Scientist: A glutamate sits in a loop just past a helix in our target, elongation factor 1-beta from a Thermoprotei archaeon. The target sequence is: MSGGRVLVVVKVYPESPEVSIEDLIERIKSVLPQNISLEKSEIEEIGFGIKILRAYIVMPEEYEGGTSDIENKLLSTEGVSQIEIEYVTRLPS

The starting binder, a nanobody, is: QVQLVESGGGLVQPGGSLRLSCAASGIDFSSSSAGWYRQAPGKQRELVARSPVDGSITYADSVKGRFTISRDNDKSTVYLQMNSLKPEDTAVYYCNIKYPDLSGRRAEYSWGQGTQVTVSS

Here is the predicted structure of the unmutated complex.
Amino acid sequence: MSGGRVLVVVKVYPESPEVSIEDLIERIKSVLPQNISLEKSEIEEIGFGIKILRAYIVMPEEYEGGTSDIENKLLSTEGVSQIEIEYVTRLPS
Amino acid sequence: QVQLVESGGGLVQPGGSLRLSCAASGIDFSSSSAGWYRQAPGKQRELVARSPVDGSITYADSVKGRFTISRDNDKSTVYLQMNSLKPEDTAVYYCNIKYPDLSGRRAEYSWGQGTQVTVSS
Repeated sequence: MSGGRVLVVVKVYPESPEVSIEDLIERIKSVLPQNISLEKSEIEEIGFGIKILRAYIVMPEEYEGGTSDIENKLLSTEGVSQIEIEYVTRLPS
Repeated sequence: QVQLVESGGGLVQPGGSLRLSCAASGIDFSSSSAGWYRQAPGKQRELVARSPVDGSITYADSVKGRFTISRDNDKSTVYLQMNSLKPEDTAVYYCNIKYPDLSGRRAEYSWGQGTQVTVSS
């Protein structure tokens, strides 16, 4: 392995206010490959009771397909309508 | 352009079986979430079964053990095998494909026209 790890912080927007953020967290864990992990989850309230998920995802630096593959997997997750990459940073090894 | 071609609906007696097919074109089917929904008259459309990219299949409680969703990525086709059909399964069944838009930031959805399934003695 290269030894490099990357943190990807992404906002995940639910399809509607009725979508449970807790359900999204579990679904995202199911959609990620075993070498990629959801390390942290935050709920962000963006006004008027609307909630989004900020997901902290750790992946190998040399993961095939890069962040684009993860983005597609997240968008294919039931209940997800949109994502927004906030930042990507290399983690200390 | 995304196109969905559904087939396999019809009239069947209680206890019978049907297999629905939905062939997709114009997308990368292997990277798409596919599913079946149904809508009975006067009711809201409800999820029946969904086959997401990761293979983590979901079924509505009312069809568990009787229906099986499957996909053939080489043929870009999702199937719904419906066994032990009941009158309560009577509905229009819709294929749905969820896939990333051109930006890769938003989900897009395509629906089939629907196929009627009628379970009547």

Colleague: That glutamate is E78. Numbering runs sequentially along each chain, with no antibody scheme. Every structure here, and every judgment of stronger, weaker or unchanged binding, is computed rather than measured.

Scientist: True or false: K to Y at position 98, in the binder's CDR3 loop, boosts predicted affinity.

Colleague: The start has no reliable pose, so its residues have no assignable contacts. False; predicted affinity drops. The variant is also unplaced, leaving the cause unclear.

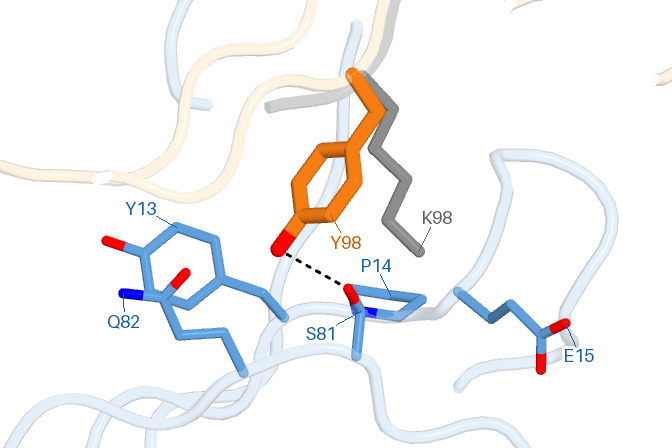
K to Y at position 98 near target Y13, E15 and Q82, with the old side chain gray, the new orange and target residues blue. Only one of the repeated predictions is pictured each time, with dashes for its possible hydrogen bonds; only those that persist from model to model count as bonds in the text.

Scientist: What's the verdict on R to Y at position 50, in CDR2?

Colleague: Unfavourable, with weaker predicted binding and no dependable pose to explain it.

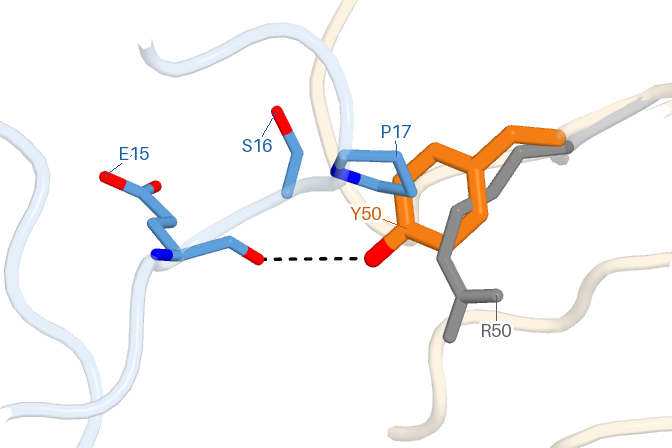
R to Y at position 50, with target E15, S16 and P17.

Scientist: Tell me whether R to G at position 106, in CDR3, affects binding.

Colleague: It seems to: modelled binding weakens. Glycine may loosen the loop, but no contacts confirm that.

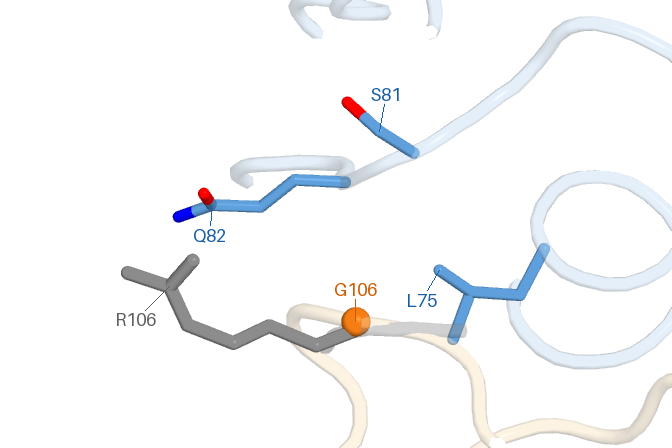
R to G at position 106, with target L75, S81 and Q82.

Scientist: True or false: R to L at position 105 with A to F at position 107, both in CDR3, changes little.

Colleague: False; predicted binding deteriorates. These greasier side chains bring no settled pose.

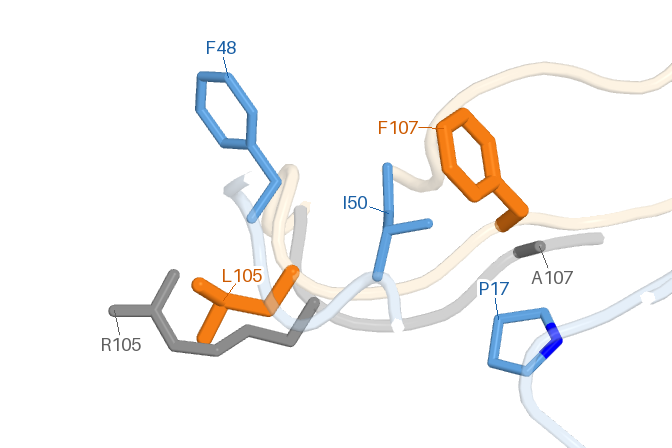
R to L at position 105 and A to F at position 107, with target P17, F48 and I50.

Scientist: Would R to T at position 50 with K to F at position 98 raise affinity?

Colleague: No, computed affinity falls, again without a structural explanation. The start remains the best design so far.

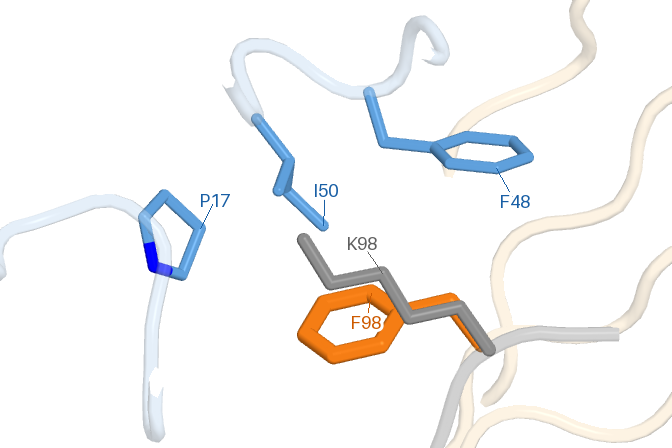
K to F at position 98, with target P17, F48 and I50.

Scientist: What's the verdict on S to F at position 31, in CDR1?

Colleague: Favourable: predicted binding improves, and the mutation is kept. A credible pose appears, with F31 against N72 and K73 on the target's helix. The ring probably gains a foothold on their side chains, including lysine's hydrocarbon stem.

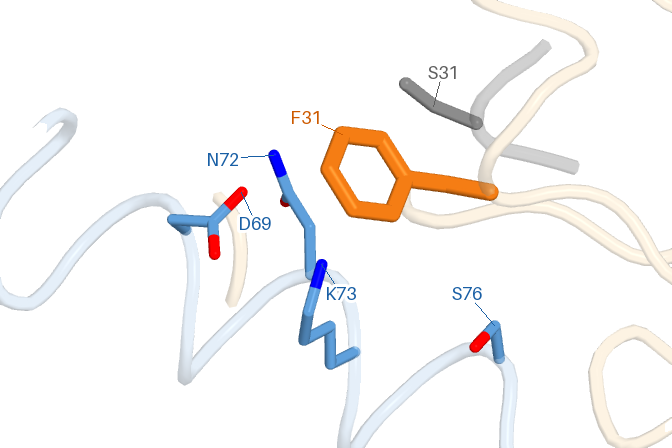
S to F at position 31, with target D69, N72, K73 and S76.

Scientist: Does K to R at position 98 affect binding? The lysine now forms a salt bridge with target E15 and hydrogen bonds to the backbone of T77 and V80.

Colleague: It seems to: predicted binding weakens, and the pose becomes uncertain. The charge is conserved, so arginine's larger head may fit poorly in this version of the loop.

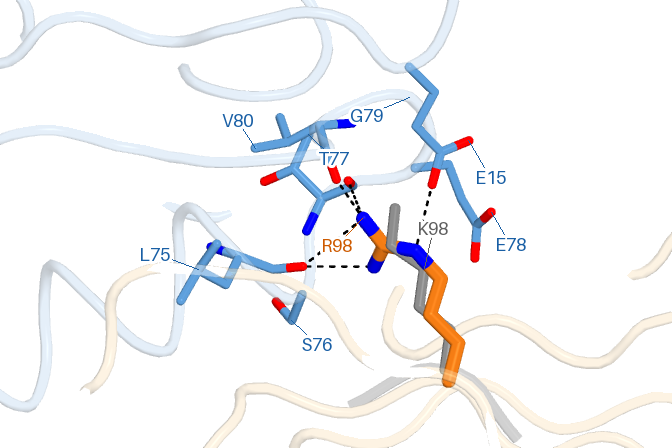
K to R at position 98, with target E15 and L75 through V80.

Scientist: Take R to G at position 105 with Y to W at position 109. R105 pairs backbone to backbone with target I83, and Y109 hydrogen bonds to E15. True or false: little changes.

Colleague: False; modelled binding deteriorates sharply, and no clear pose survives. Glycine could slacken the strand pairing, and tryptophan lacks tyrosine's hydroxyl, but this step can't separate them.

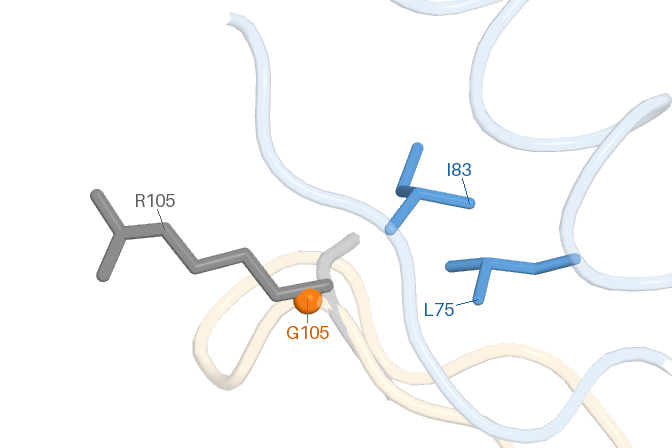
R to G at position 105, with target L75 and I83.

Scientist: True or false: V to A at position 53, which rests against target S76, boosts predicted affinity.

Colleague: False; predicted affinity stays about level, and valine stays. Alanine only grazes S76, suggesting this CDR2 contact contributes little.

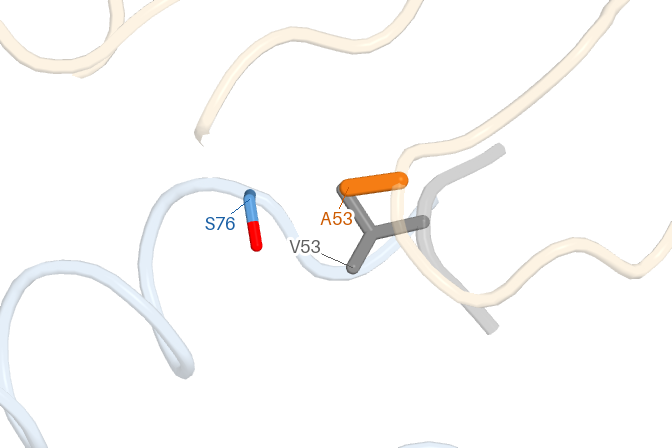
V to A at position 53, with target S76.

Scientist: What's the verdict on F to T at position 31 with R to I at position 105? The old residues meet target N72 and K73, and the I83 backbone, respectively.

Colleague: Unfavourable, with far weaker predicted binding and no trustworthy pose. Losing the ring that first settled the binder is a plausible cause, though isoleucine may contribute.

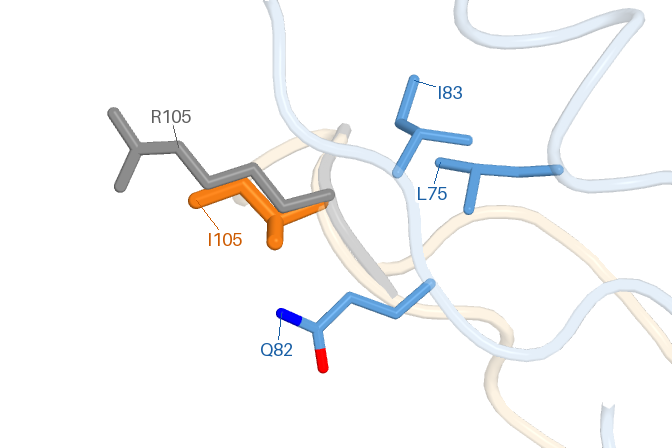
R to I at position 105, with target L75, Q82 and I83.

Scientist: Tell me whether F to I at position 31 with P to I at position 100 matters. F31 lies against target N72 and K73, and P100 against N72 and L75.

Colleague: It seems to: computed binding weakens. I100 keeps proline's partners, I31 makes a backbone hydrogen bond to target S76, and binder K98 gains one to L75's backbone. Those bonds apparently don't repay losing the aromatic ring, proline's rigidity, or both.

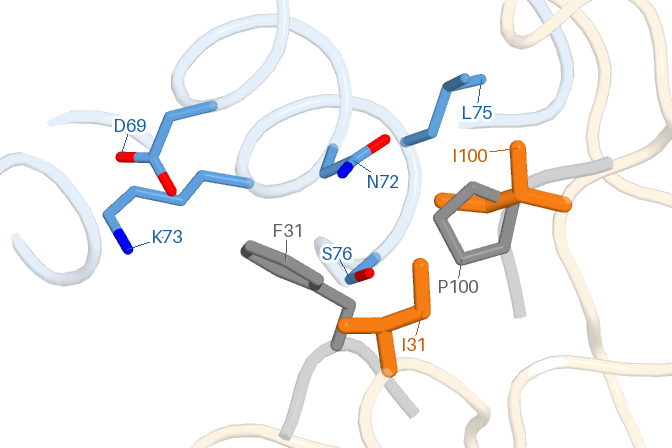
F to I at position 31 and P to I at position 100, with target N72, K73, L75 and S76.

Scientist: True or false: K to R at position 98 with D to N at position 101 changes little. K98 holds target E15, T77 and V80, while D101 has no consistent partner.

Colleague: False; predicted binding improves, and both are kept. R98 retains lysine's bonds and adds the target's L75 backbone, while N101 just brushes L75. Binder F31 and P100 gain contact with S76, and L102 with E71, though A107 loses its packing against S81. Since arginine alone fares worse, N101 makes the difference here, perhaps by removing a negative charge that distracts R98 or repels this acidic surface.

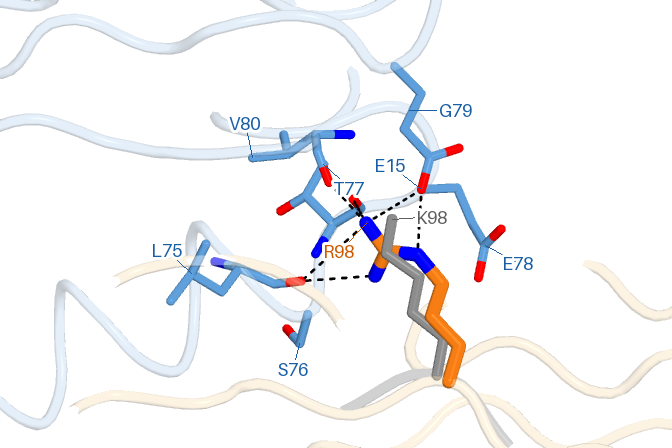
K to R at position 98, with target E15, L75, T77 and V80.

Scientist: Would F to Y at position 31 with P to L at position 100 raise affinity? Together the old residues cover target N72, K73, L75 and S76.

Colleague: No, expected affinity falls steeply, and the pose is unresolved. The helix may not accommodate the added bulk, or CDR3 may need proline's constraint.

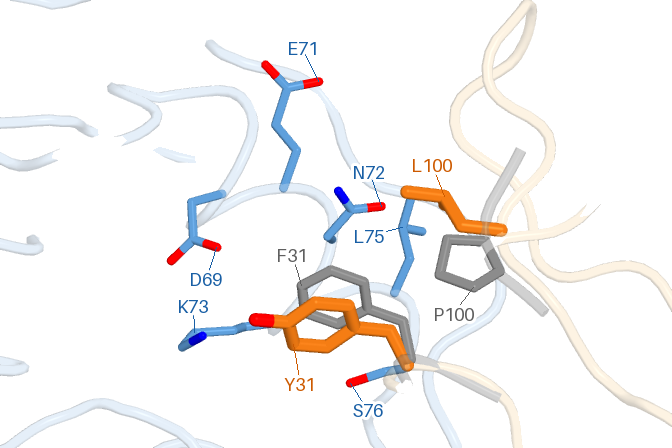
F to Y at position 31 and P to L at position 100, with target N72, K73, L75 and S76.

Scientist: What's the verdict on G to R at position 104, which has no lasting target contact?

Colleague: Favourable: predicted binding improves, so R104 joins the best design so far. It has no lasting partner either, so contacts don't explain the gain. Long-range attraction to the acidic target is one possibility.

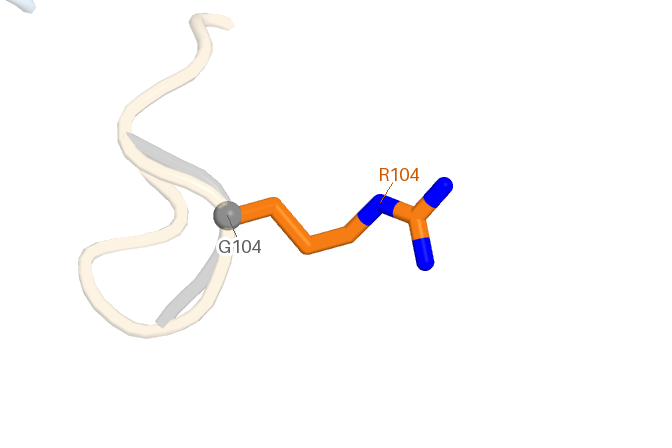
G to R at position 104, with no target residue close enough to draw.

Scientist: Does V to A at position 53 matter in this design, where valine only skims target S76?

Colleague: It doesn't appear to; predicted binding is about the same, and valine remains. Alanine also skims S76. Binder S33 and P52 lose their contacts with target E78, seemingly at little cost.

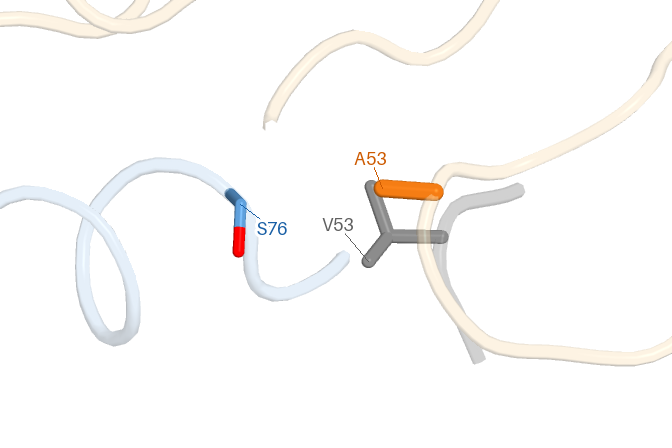
V to A at position 53, beside target S76.

Scientist: Consider S to I at position 33 with L to H at position 102. S33 hydrogen bonds to target E78, and L102 leans on E71 and N72. True or false: little changes.

Colleague: False; modelled binding deteriorates greatly, with no convincing pose. Isoleucine may crowd the glutamate, and polar histidine may fit the helix less well than leucine. Either could be responsible.

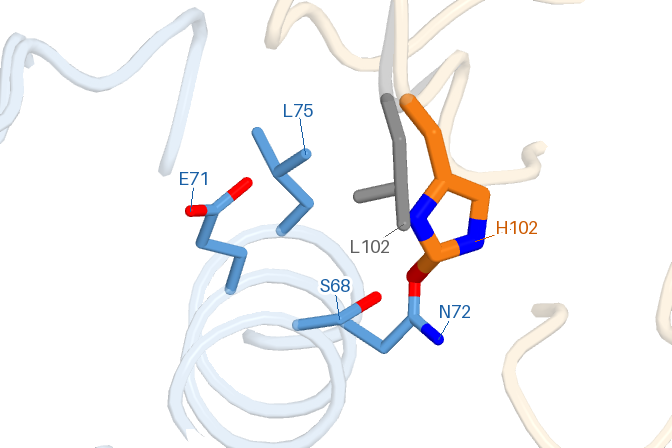
L to H at position 102, with target S68, E71, N72 and L75.

Scientist: True or false: P to V at position 52 with R to K at position 105 boosts predicted affinity. P52 touches target E78. R105 forms a salt bridge with E71, pairs with I83's backbone and lies against I83 and I85.

Colleague: True, predicted affinity rises, and both are kept. V52 still touches E78. K105 keeps the bridge and backbone bond, and lies against E71 and I83. Binder V53 settles onto target S76, and R98 gains a bond to that serine's backbone. The loops may seat better, but neither mutation can be credited alone.

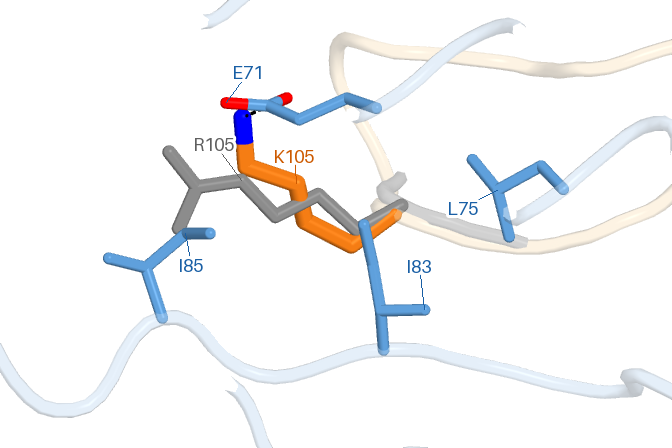
R to K at position 105, with target E71, L75, I83 and I85.

Scientist: What's the verdict on R to H at position 50? The arginine forms a salt bridge with target E78.

Colleague: Unfavourable, with much weaker predicted binding. Histidine hardly reaches E78, and binder L102 loses contact with target S68. Being shorter and mostly uncharged, histidine probably cannot replace the bridge.

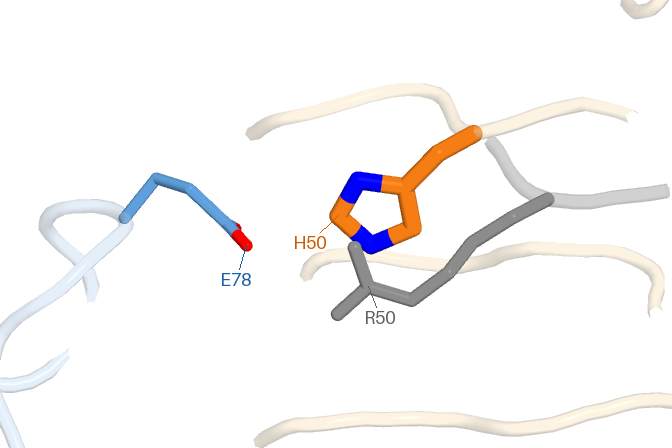
R to H at position 50, with target E78.

Scientist: Which design is best overall?

Colleague: The one carrying F31, V52, R98, N101, R104 and K105. It is predicted to bind far better than the start, with a confidently modelled interface: QVQLVESGGGLVQPGGSLRLSCAASGIDFSFSSAGWYRQAPGKQRELVARSVVDGSITYADSVKGRFTISRDNDKSTVYLQMNSLKPEDTAVYYCNIRYPNLSRKRAEYSWGQGTQVTVSS

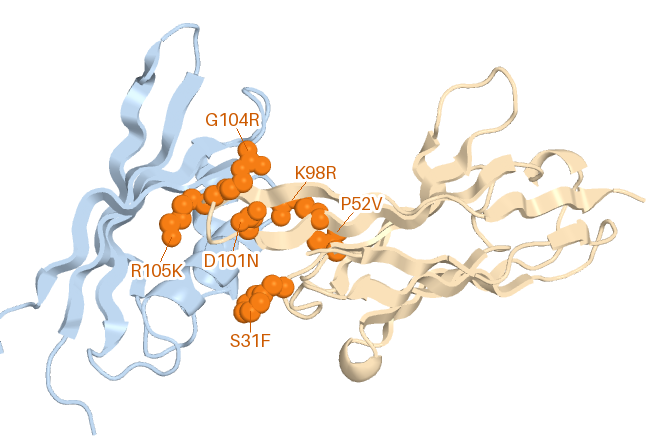
The whole final complex, with the target pale blue, the binder pale orange and side chains that differ from the start as orange spheres.

Scientist: So what does this target want from a binder?

Colleague: The predictions favor long, positive side chains facing its glutamates: binder R50 for E78, R98 for E15 and K105 for E71. Hydroxyls on binder S33 and Y109 add bonds to E78 and E15. R98 also grips the backbone where the target's helix ends, but is favored only alongside neutral N101.

Along that helix, they favor nonpolar cover from the binder's F31, P100 and L102. At the target's strand, binder K105 and A107 pair with the backbone of I83 and S81, while R106 bonds to Q82. Arginine is preferred to glycine at binder position 104, and position 53 accepts valine or alanine.

They argue against histidine at position 50 and, more tentatively because those mutations come in pairs, against replacing F31, S33, P100, L102 or Y109, or removing the charge at position 105.